# Shaping an antibody loop to a DUF4440 domain

This site asks a binder to cover aromatic and aliphatic side chains while also satisfying the charged and polar groups around them. Burying nonpolar surface is generally favorable, but burying a charge without a partner is costly. The target is a DUF4440 domain-containing protein from Bacteroidota, and the binder is an antibody Fv.

Target sequence: MADINDQIEQFFDAYEKRFADGLAGQEVGEDTASAFADFFVEASPMGIIGGKNDQEFRERVPQGYDFYRSIGITKMAIRQLDITELNELHYMVEVYWESFYEKDGQPGSIEFSVIYFLQHLNGALKVFAYITGDEQAVLKERGLV

Starting binder: VH: QVQLVQSGAEVKKPGSSVKVSCKASGGLLIKYIISWVRQAPGQGLEWMGWIIVALGYKNYAQKFQGRVIITADESSNTAYMELNSLKSEDTAVYYCAKSNLHRIGFGMPGADTNLDIWGQGTMVTVSS VL: DIVLTQTPLSLPVSLGDQASISCRSSQSLLDKNGNSYLHWYLQKPGQSPKLLIYKVSKRYSGVPDRFSGSGSGTDFTLKISRVEAEDLGVYFCSQAKFIGAVTFGAGTKLELK

The predicted pose of the binder on its target:
């Protein structure tokens, strides 16, 4: 079996690839859903929101990519992963993202992090919670939103 | 149940500005996209723009670009639409209406795009 | 720029009639999942518009089952199986994708003969 750190790295390699595919206009709803538990929690400075990994969730994925394209995002890349084992089944992963954009013909990038909580159960990794809000703050600072 | 309550009717002179308010009750404005739609007497519905309240991200109809300013104040749970350089053809009932914003993972927004709750409308009369 | 064309603009009926209203889009409204974000509203005299049908065929809460929507791509239809007095007013179709302009049809006035 692959080492758990290798499995987590592969999980986020696939996660990054889905961003590239979705930004290019490919359908990624089912692949996106495969990364999430049946229920998950988003926490941010705006509060806590529960999510349900259902058909509506999968069908809305294209809207998220429409939003990113509308603010000029062209690429999402992972710069670093910091993996912390919480127990045998649960991992906290801080992912350092770089998001590339074009605004008024001028290229640029922003950096932010997201903390993901993963459960490793029955040979599968699933996101069951994540902490975000750093991206939104940087997007506002740069005038992209 | 969510309600959108708009400010009262206004009579304006050409060249002036109007700012219409839209207060949400029974719900938090940050959960919505607020659209502004107007209707001239005897005419159909004309979309002016919307705001994703949680993000402050706005989209204006091309016809109103440069004249309309849509904003929201989360602390008062109120959205606003300001229309500048008024003309007589701007005489209309102005509606606010909401769509539900959803989170689709990764911090990315999605939405129901239907306008499920509408304000009562604000008559703005521009007379020379 | 998406244009929605409604026909007819005026639809005189007798109570109990079946009514059919057409909405045609200048561009396909299909997304990659086969959904179309085409909605129907009713505006009764002196009132704000109210949502009837969303995403082509889904009835909003409290809307009677005599209302049905159908269509795909560019051609959409709202049907009323038996018109009642409370159904009189102006019907608007609308398209709205997330992150985009919202468009309304010109309206169809459903009125008594």
């Amino acid at each position: 079996m692959a080492d758990i750190n290798d499995q987590i790295e592969q999980f986020f390699d696939a996660y990054e690839k889905r961003f590239a595919d979705g930004l290019a206009g490919q359908e990624v709803g089912e692949d996106t859903a495969s990364a999430f538990a049946d229920f998950f929690v988003e926490a941010s400075p705006m509060g806590i929101i529960g999510g349900k990994n259902d058909q509506e969730f999968r069908e809305r994925v294209p809207q998220g990519y429409d939003f990113y394209r509308s603010i000029g995002i062209t690429k999402m890349a992972i710069r670093q992963l910091d993996i912390t084992e919480l127990n045998e089944l649960h991992y906290m992963v801080e992912v350092y993202w770089e998001s590339f954009y074009e605004k008024d013909g001028q290229p640029g990038s922003i950096e932010f992090s997201v903390i993901y909580f993963l459960q490793h159960l029955n040979g599968a990794l699933k996101v069951f919670a994540y902490i975000t809000g750093d991206e939104q703050a940087v997007l506002k600072e740069r005038g992209l939103v | 149940q969510v309600q959108l309550v708009q400010s009262g009717a206004e009579v304006k002179k050409p060249g002036s500005s109007v700012k219409v308010s839209c207060k949400a009750s029974g719900g938090l404005l940050i959960k919505y996209i607020i659209s502004w739609v107007r209707q001239a007497p005897g005419q159909g519905l004309e979309w002016m723009g919307w705001i994703i309240v949680a993000l402050g991200y706005k989209n204006y109809a091309q016809k109103f670009q440069g004249r309309v300013i849509i904003t929201a104040d989360e602390s008062s749970n109120t959205a606003y639409m300001e229309l500048n350089s008024l003309k007589s053809e701007d005489t209309a009932v102005y509606y606010c209406a909401k769509s539900n914003l959803h989170r689709i993972g990764f911090g990315m927004p999605g939405a129901d795009t239907n306008l499920d709750i509408w304000g009562q409308g604000t008559m703005v009369t521009v007379s020379s | 720029d998406i244009v929605l064309t409604q026909t007819p603009l005026s639809l005189p009926v007798s109570l109990g009639d079946q009514a059919s209203i057409s909405c045609r889009s200048s561009q396909s409204l299909l997304d990659k999942n086969g959904n179309s974000y085409l909605h129907w509203y009713l505006q009764k005299p002196g009132q704000s518009p109210k949502l009837l049908i969303y995403k082509v065929s889904k009835r909003y809460s409290g809307v009677p089952d005599r209302f049905s929507g159908s269509g795909s791509g560019t051609d959409f239809t709202l049907k009323i199986s038996r018109v009642e007095a409370e159904d009189l007013g102006v019907y608007f179709c609308s398209q709205a994708k997330f992150i985009g302009a919202v468009t309304f049809g010109a309206g169809t006035k459903l009125e008594l003969k």

All structures and effects on binding here are computed, and none has been tested experimentally. Numbering runs sequentially along each chain rather than following an antibody scheme. Binder residues carry VH or VL, and unlabeled residues belong to the target. Each variant is built on and compared with the reference, the best design so far.

## The rim around F67 and R60

After Y to H at VH position 57, G to K at VH 110 and F to L at VL 98, the binder is predicted to bind far more loosely. In the reference, VH Y57 lies against F67, I71 and V145 and hydrogen bonds to S70, while VH G110 grazes Q63 and VL F98 rests on it. The variant yields no reliable bound structure, so its contacts cannot tell us which mutation matters.

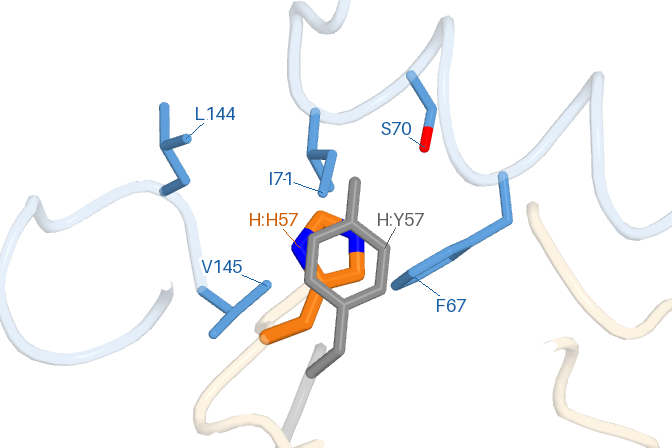
Y to H at VH 57 near F67, S70, I71 and V145, with the old side chain gray, the new one orange and target residues blue. Here and below, any dashes link polar atoms that lie close in one sampled model; some don't hold up in repeat predictions, and the text doesn't count them.

With H to Q at VH 102 and Y to S at VL 37, the reference is expected to be roughly matched. VH Q102 still leans on R60 but lacks the histidine's hydrogen bond, and VL S37 gives up faint contact with E59 and Q63. The salt bridge from VL K55 to E59 also disappears, suggesting that neither polar link is essential.

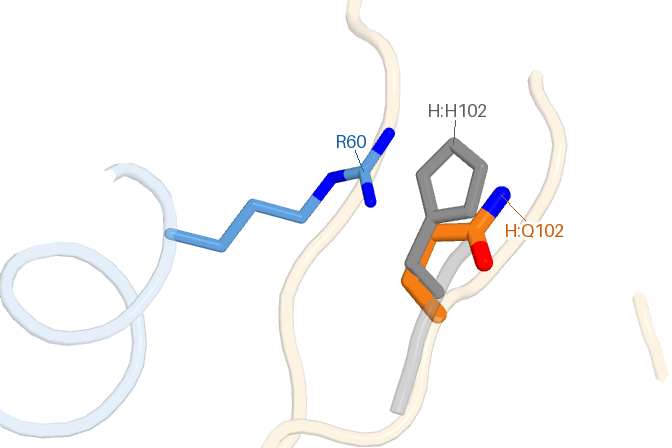
H to Q at VH 102, beside R60.

## CDR-H3 and the aromatic pocket

Predicted affinity after F to L at VH 106, G to K at VH 110 and F to V at VL 98 is greatly reduced. The binder shifts: VH 106 leaves Y15 and F19 for T32, F36 and F57, VL 98 moves from Q63 to S70, and VH H102 loses R60. VH K110 only brushes Q63 and F67. Lysine there has now accompanied both large losses, making it a suspect, although it is never tested alone.

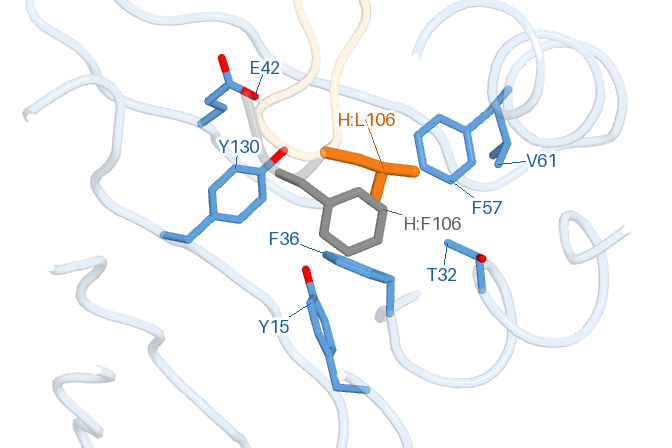
F to L at VH 106, with Y15, T32, F36 and F57.

What I to A at VH 104 and F to L at VL 98 do, in the model, is leave binding about as it was. VH A104 keeps R60 but no longer reaches F57 or V61, and VL L98 still covers Q63. Leucine at VL 98 is therefore unlikely to explain the first variant's loss by itself.

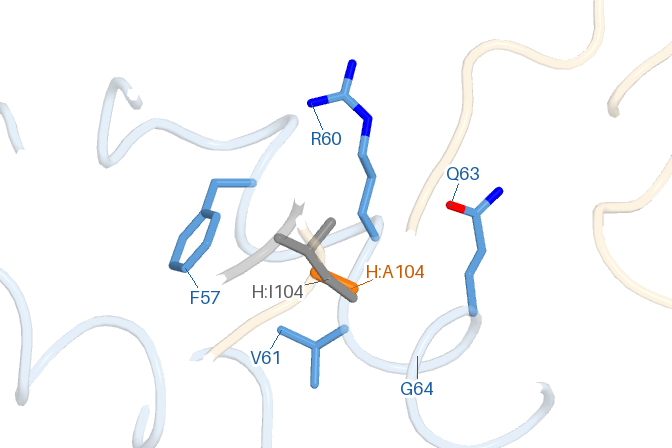
I to A at VH 104, with F57, R60 and V61.

The variant with P to V at VH 109 and N to L at VL 35 shows no clear change in computed affinity. Valine takes over proline's contact with F67, and VL L35 settles against E59. The VH G107 backbone gains a hydrogen bond to E135, while VH Y57 loses F67 and VH I104 loses F57 and V61. These changes may offset each other.

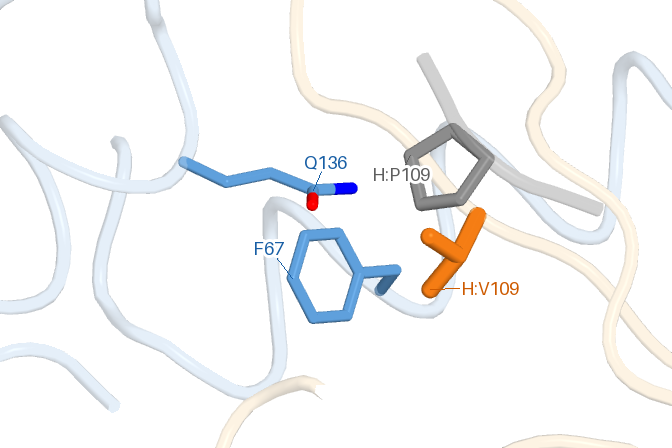
P to V at VH 109, near F67 and Q136.

Applied together, G to Y at VH 105, F to Q at VL 98 and I to R at VL 99 are predicted to be highly detrimental. No dependable bound structure emerges. VH G105 sits near F36 and Y130, where a ring might not fit, but the VL mutations also replace nonpolar side chains lying against Q63, D66 and F67. Either could contribute.

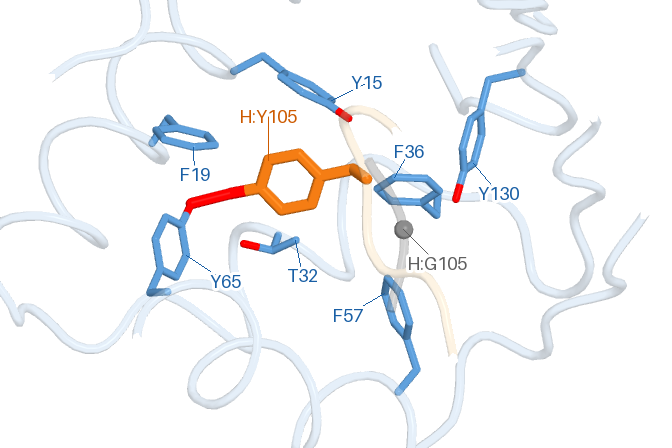
G to Y at VH 105, among Y15, F19, F36 and Y130.

## Around Q136 and Y116

After L to F at VH 55 and H to Q at VH 102, the binder is expected to bind much as before. VH F55 touches F67 and Q136 just as leucine does, so the larger ring finds no new partner. VH Q102 again keeps contact with R60 without the hydrogen bond. The starting design remains the reference.

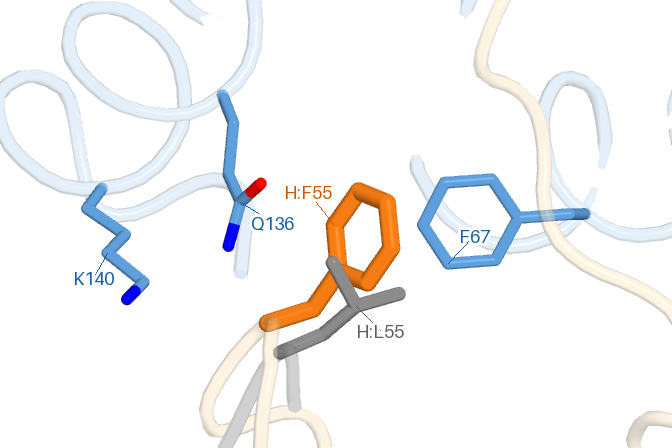
L to F at VH 55, with F67, Q136 and K140.

With F to A at VH 106 and G to A at VH 110, the reference is predicted to be outperformed. VH A106 contacts Y116 instead of Y15 and F19, and VH A110 rests against R60 and Q63, where glycine only grazes Q63. Removing the ring may let the loop sit more comfortably, while the added methyl may fill a small gap. Their shares cannot be separated, and both carry forward in the new reference.

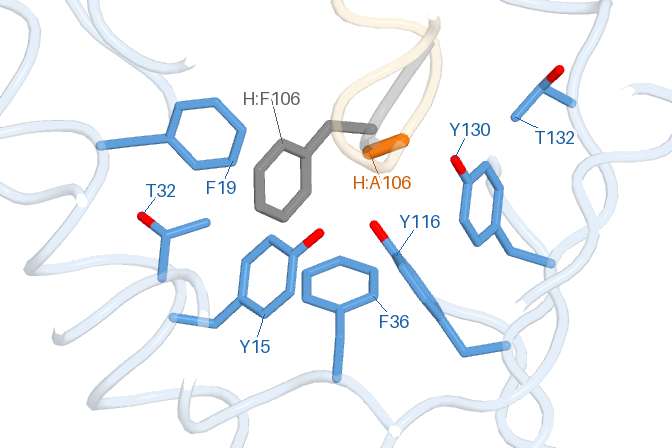
F to A at VH 106, with Y15, F19 and Y116.

## The M46 loop and the pocket walls

Predicted affinity after K to R at VH 31, H to Y at VH 102 and M to F at VH 108 is improved. VH R31 hydrogen bonds to the M46 backbone, where lysine has no stable partner. VH Y102 lies against R60 without histidine's hydrogen bond, and VH 108 trades F19, G64, Y65 and Y68 for T32 and F36.

The binder shifts, bringing VH I30 onto P45 and VH A54 and VH L101 onto M46, while VH R103 loses its salt bridge to E42. Closer coverage of this nonpolar loop plausibly helps, though no single mutation can take credit. All three enter the new reference.

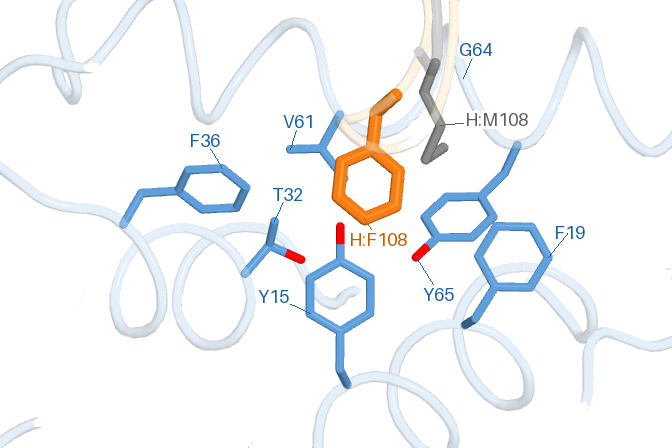
M to F at VH 108, with F19, T32, F36, G64 and Y65.

What R to K at VH 31, A to M at VH 106 and G to N at VH 107 do, by prediction, is reduce binding. VH K31 loses the M46 hydrogen bond. VH M106 exchanges alanine's contacts with Y15 and Y130 for F19, W97, F112 and E135, and VH N107 gains F19 and Y68. Meanwhile VH I30 leaves P45 and VH I104 leaves S44, so the added pocket contacts may come at the expense of the M46 loop.

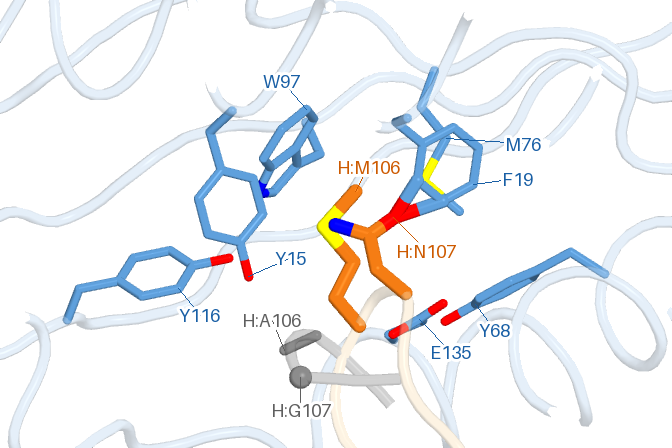
A to M at VH 106 and G to N at VH 107, with Y15, F19, Y68, W97 and E135.

## The VL edge along Q63

The variant with Y to K at VL 37 and F to H at VL 98 shows a large loss in computed affinity. Lysine might seem suited to nearby E59, which VL Y37 skims, but no trustworthy complex results. With the phenyl ring on Q63 also replaced, the cause stays unresolved.

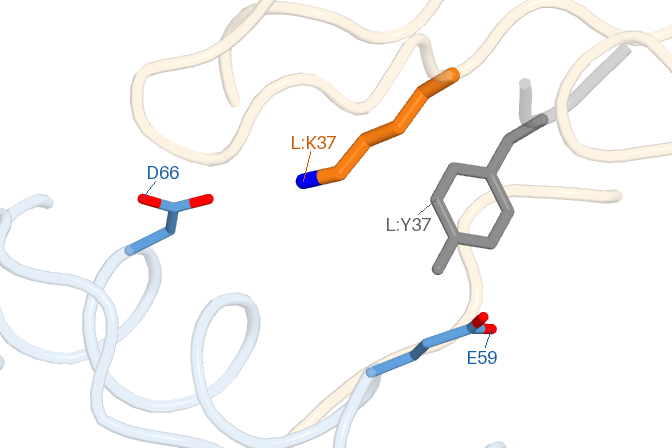
Y to K at VL 37, near E59 and D66.

Applied to this binder, A to T at VH 111 and F to Q at VL 98 are predicted to be strongly detrimental. VH T111 keeps the backbone hydrogen bond to Q63, and VL Q98 still touches Q63, so local contacts explain little. Farther away, VH I30 leaves P45, and the hydrogen bonds from VH Y57 to S70 and VH I104 to E42 vanish, suggesting a subtly different seating.

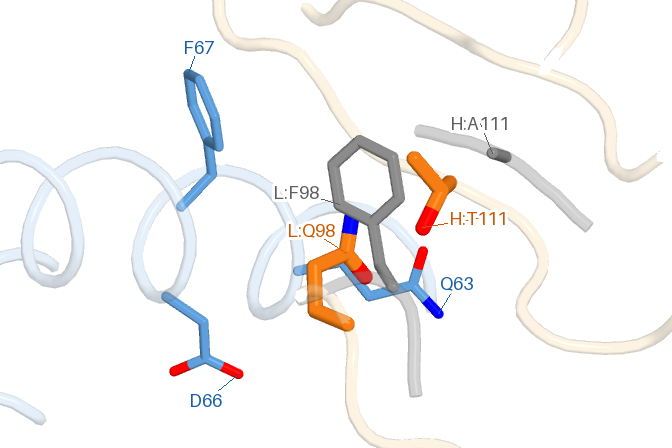
F to Q at VL 98 and A to T at VH 111, with Q63, D66 and F67.

## The helix from G64 to Y68

After R to E at VH 31, L to K at VH 55 and P to V at VH 109, the binder is expected to bind far more loosely. The binder shifts, and VH E31 touches I49 instead of bonding to the M46 backbone. VH K55 forms a salt bridge with E135, evidently too little to compensate. In this reference, VH P109 nestles against G64, F67 and Y68 with a backbone hydrogen bond to G64, whereas valine retains only F67.

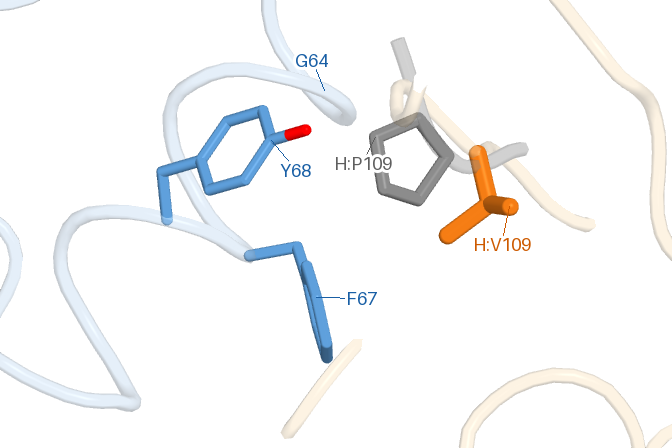
P to V at VH 109, with G64, F67 and Y68.

With G to T at VH 105 and P to V at VH 109, the reference is predicted to remain the better binder. VH T105 turns glycine's glancing contacts into packing on Y130 and T132 and a backbone bond to Y68. However, VH V109 again keeps only F67, and contacts with S44, P45 and S70 disappear. Valine is tolerated earlier, when proline packs only against F67, so any penalty probably depends on the newer arrangement.

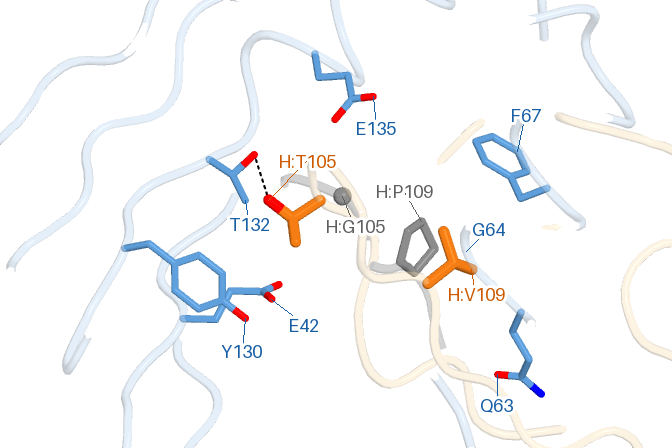
G to T at VH 105 and P to V at VH 109, with G64, F67, Y130 and T132.

## The whole interface

The best design carries K to R at 31, H to Y at 102, F to A at 106, M to F at 108 and G to A at 110, all in VH. Its interface is modeled confidently, and it is predicted to bind far better than the start.

Final binder: VH: QVQLVQSGAEVKKPGSSVKVSCKASGGLLIRYIISWVRQAPGQGLEWMGWIIVALGYKNYAQKFQGRVIITADESSNTAYMELNSLKSEDTAVYYCAKSNLYRIGAGFPAADTNLDIWGQGTMVTVSS VL: DIVLTQTPLSLPVSLGDQASISCRSSQSLLDKNGNSYLHWYLQKPGQSPKLLIYKVSKRYSGVPDRFSGSGSGTDFTLKISRVEAEDLGVYFCSQAKFIGAVTFGAGTKLELK

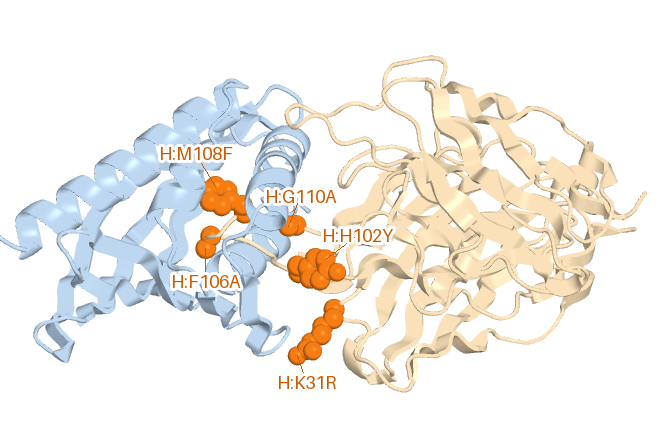
The final complex, with the target pale blue, the binder pale orange and side chains differing from the start as orange spheres.

The predictions favor nonpolar coverage of P45 and M46 by VH I30, A54, L101 and I104, with VH R31 bonding to the M46 backbone. They favor small residues at VH 105 to 107 and VH 110, beside a ring at VH 108 that meets T32 and F36. The F67 region is served by nonpolar VH L55 and VL I99, VH P109, and VH Y57, which also bonds to S70. R60 pairs with acidic VH D112 and lies against VH Y102, while Q63 takes a nonpolar side chain at VL 98.

Although these mutations are only tested in combination, the predictions argue against lysine at VH 110, larger residues at VH 105 to 107, polar replacements at VL 98, and new contacts or salt bridges gained while loosening the hold on P45 and M46.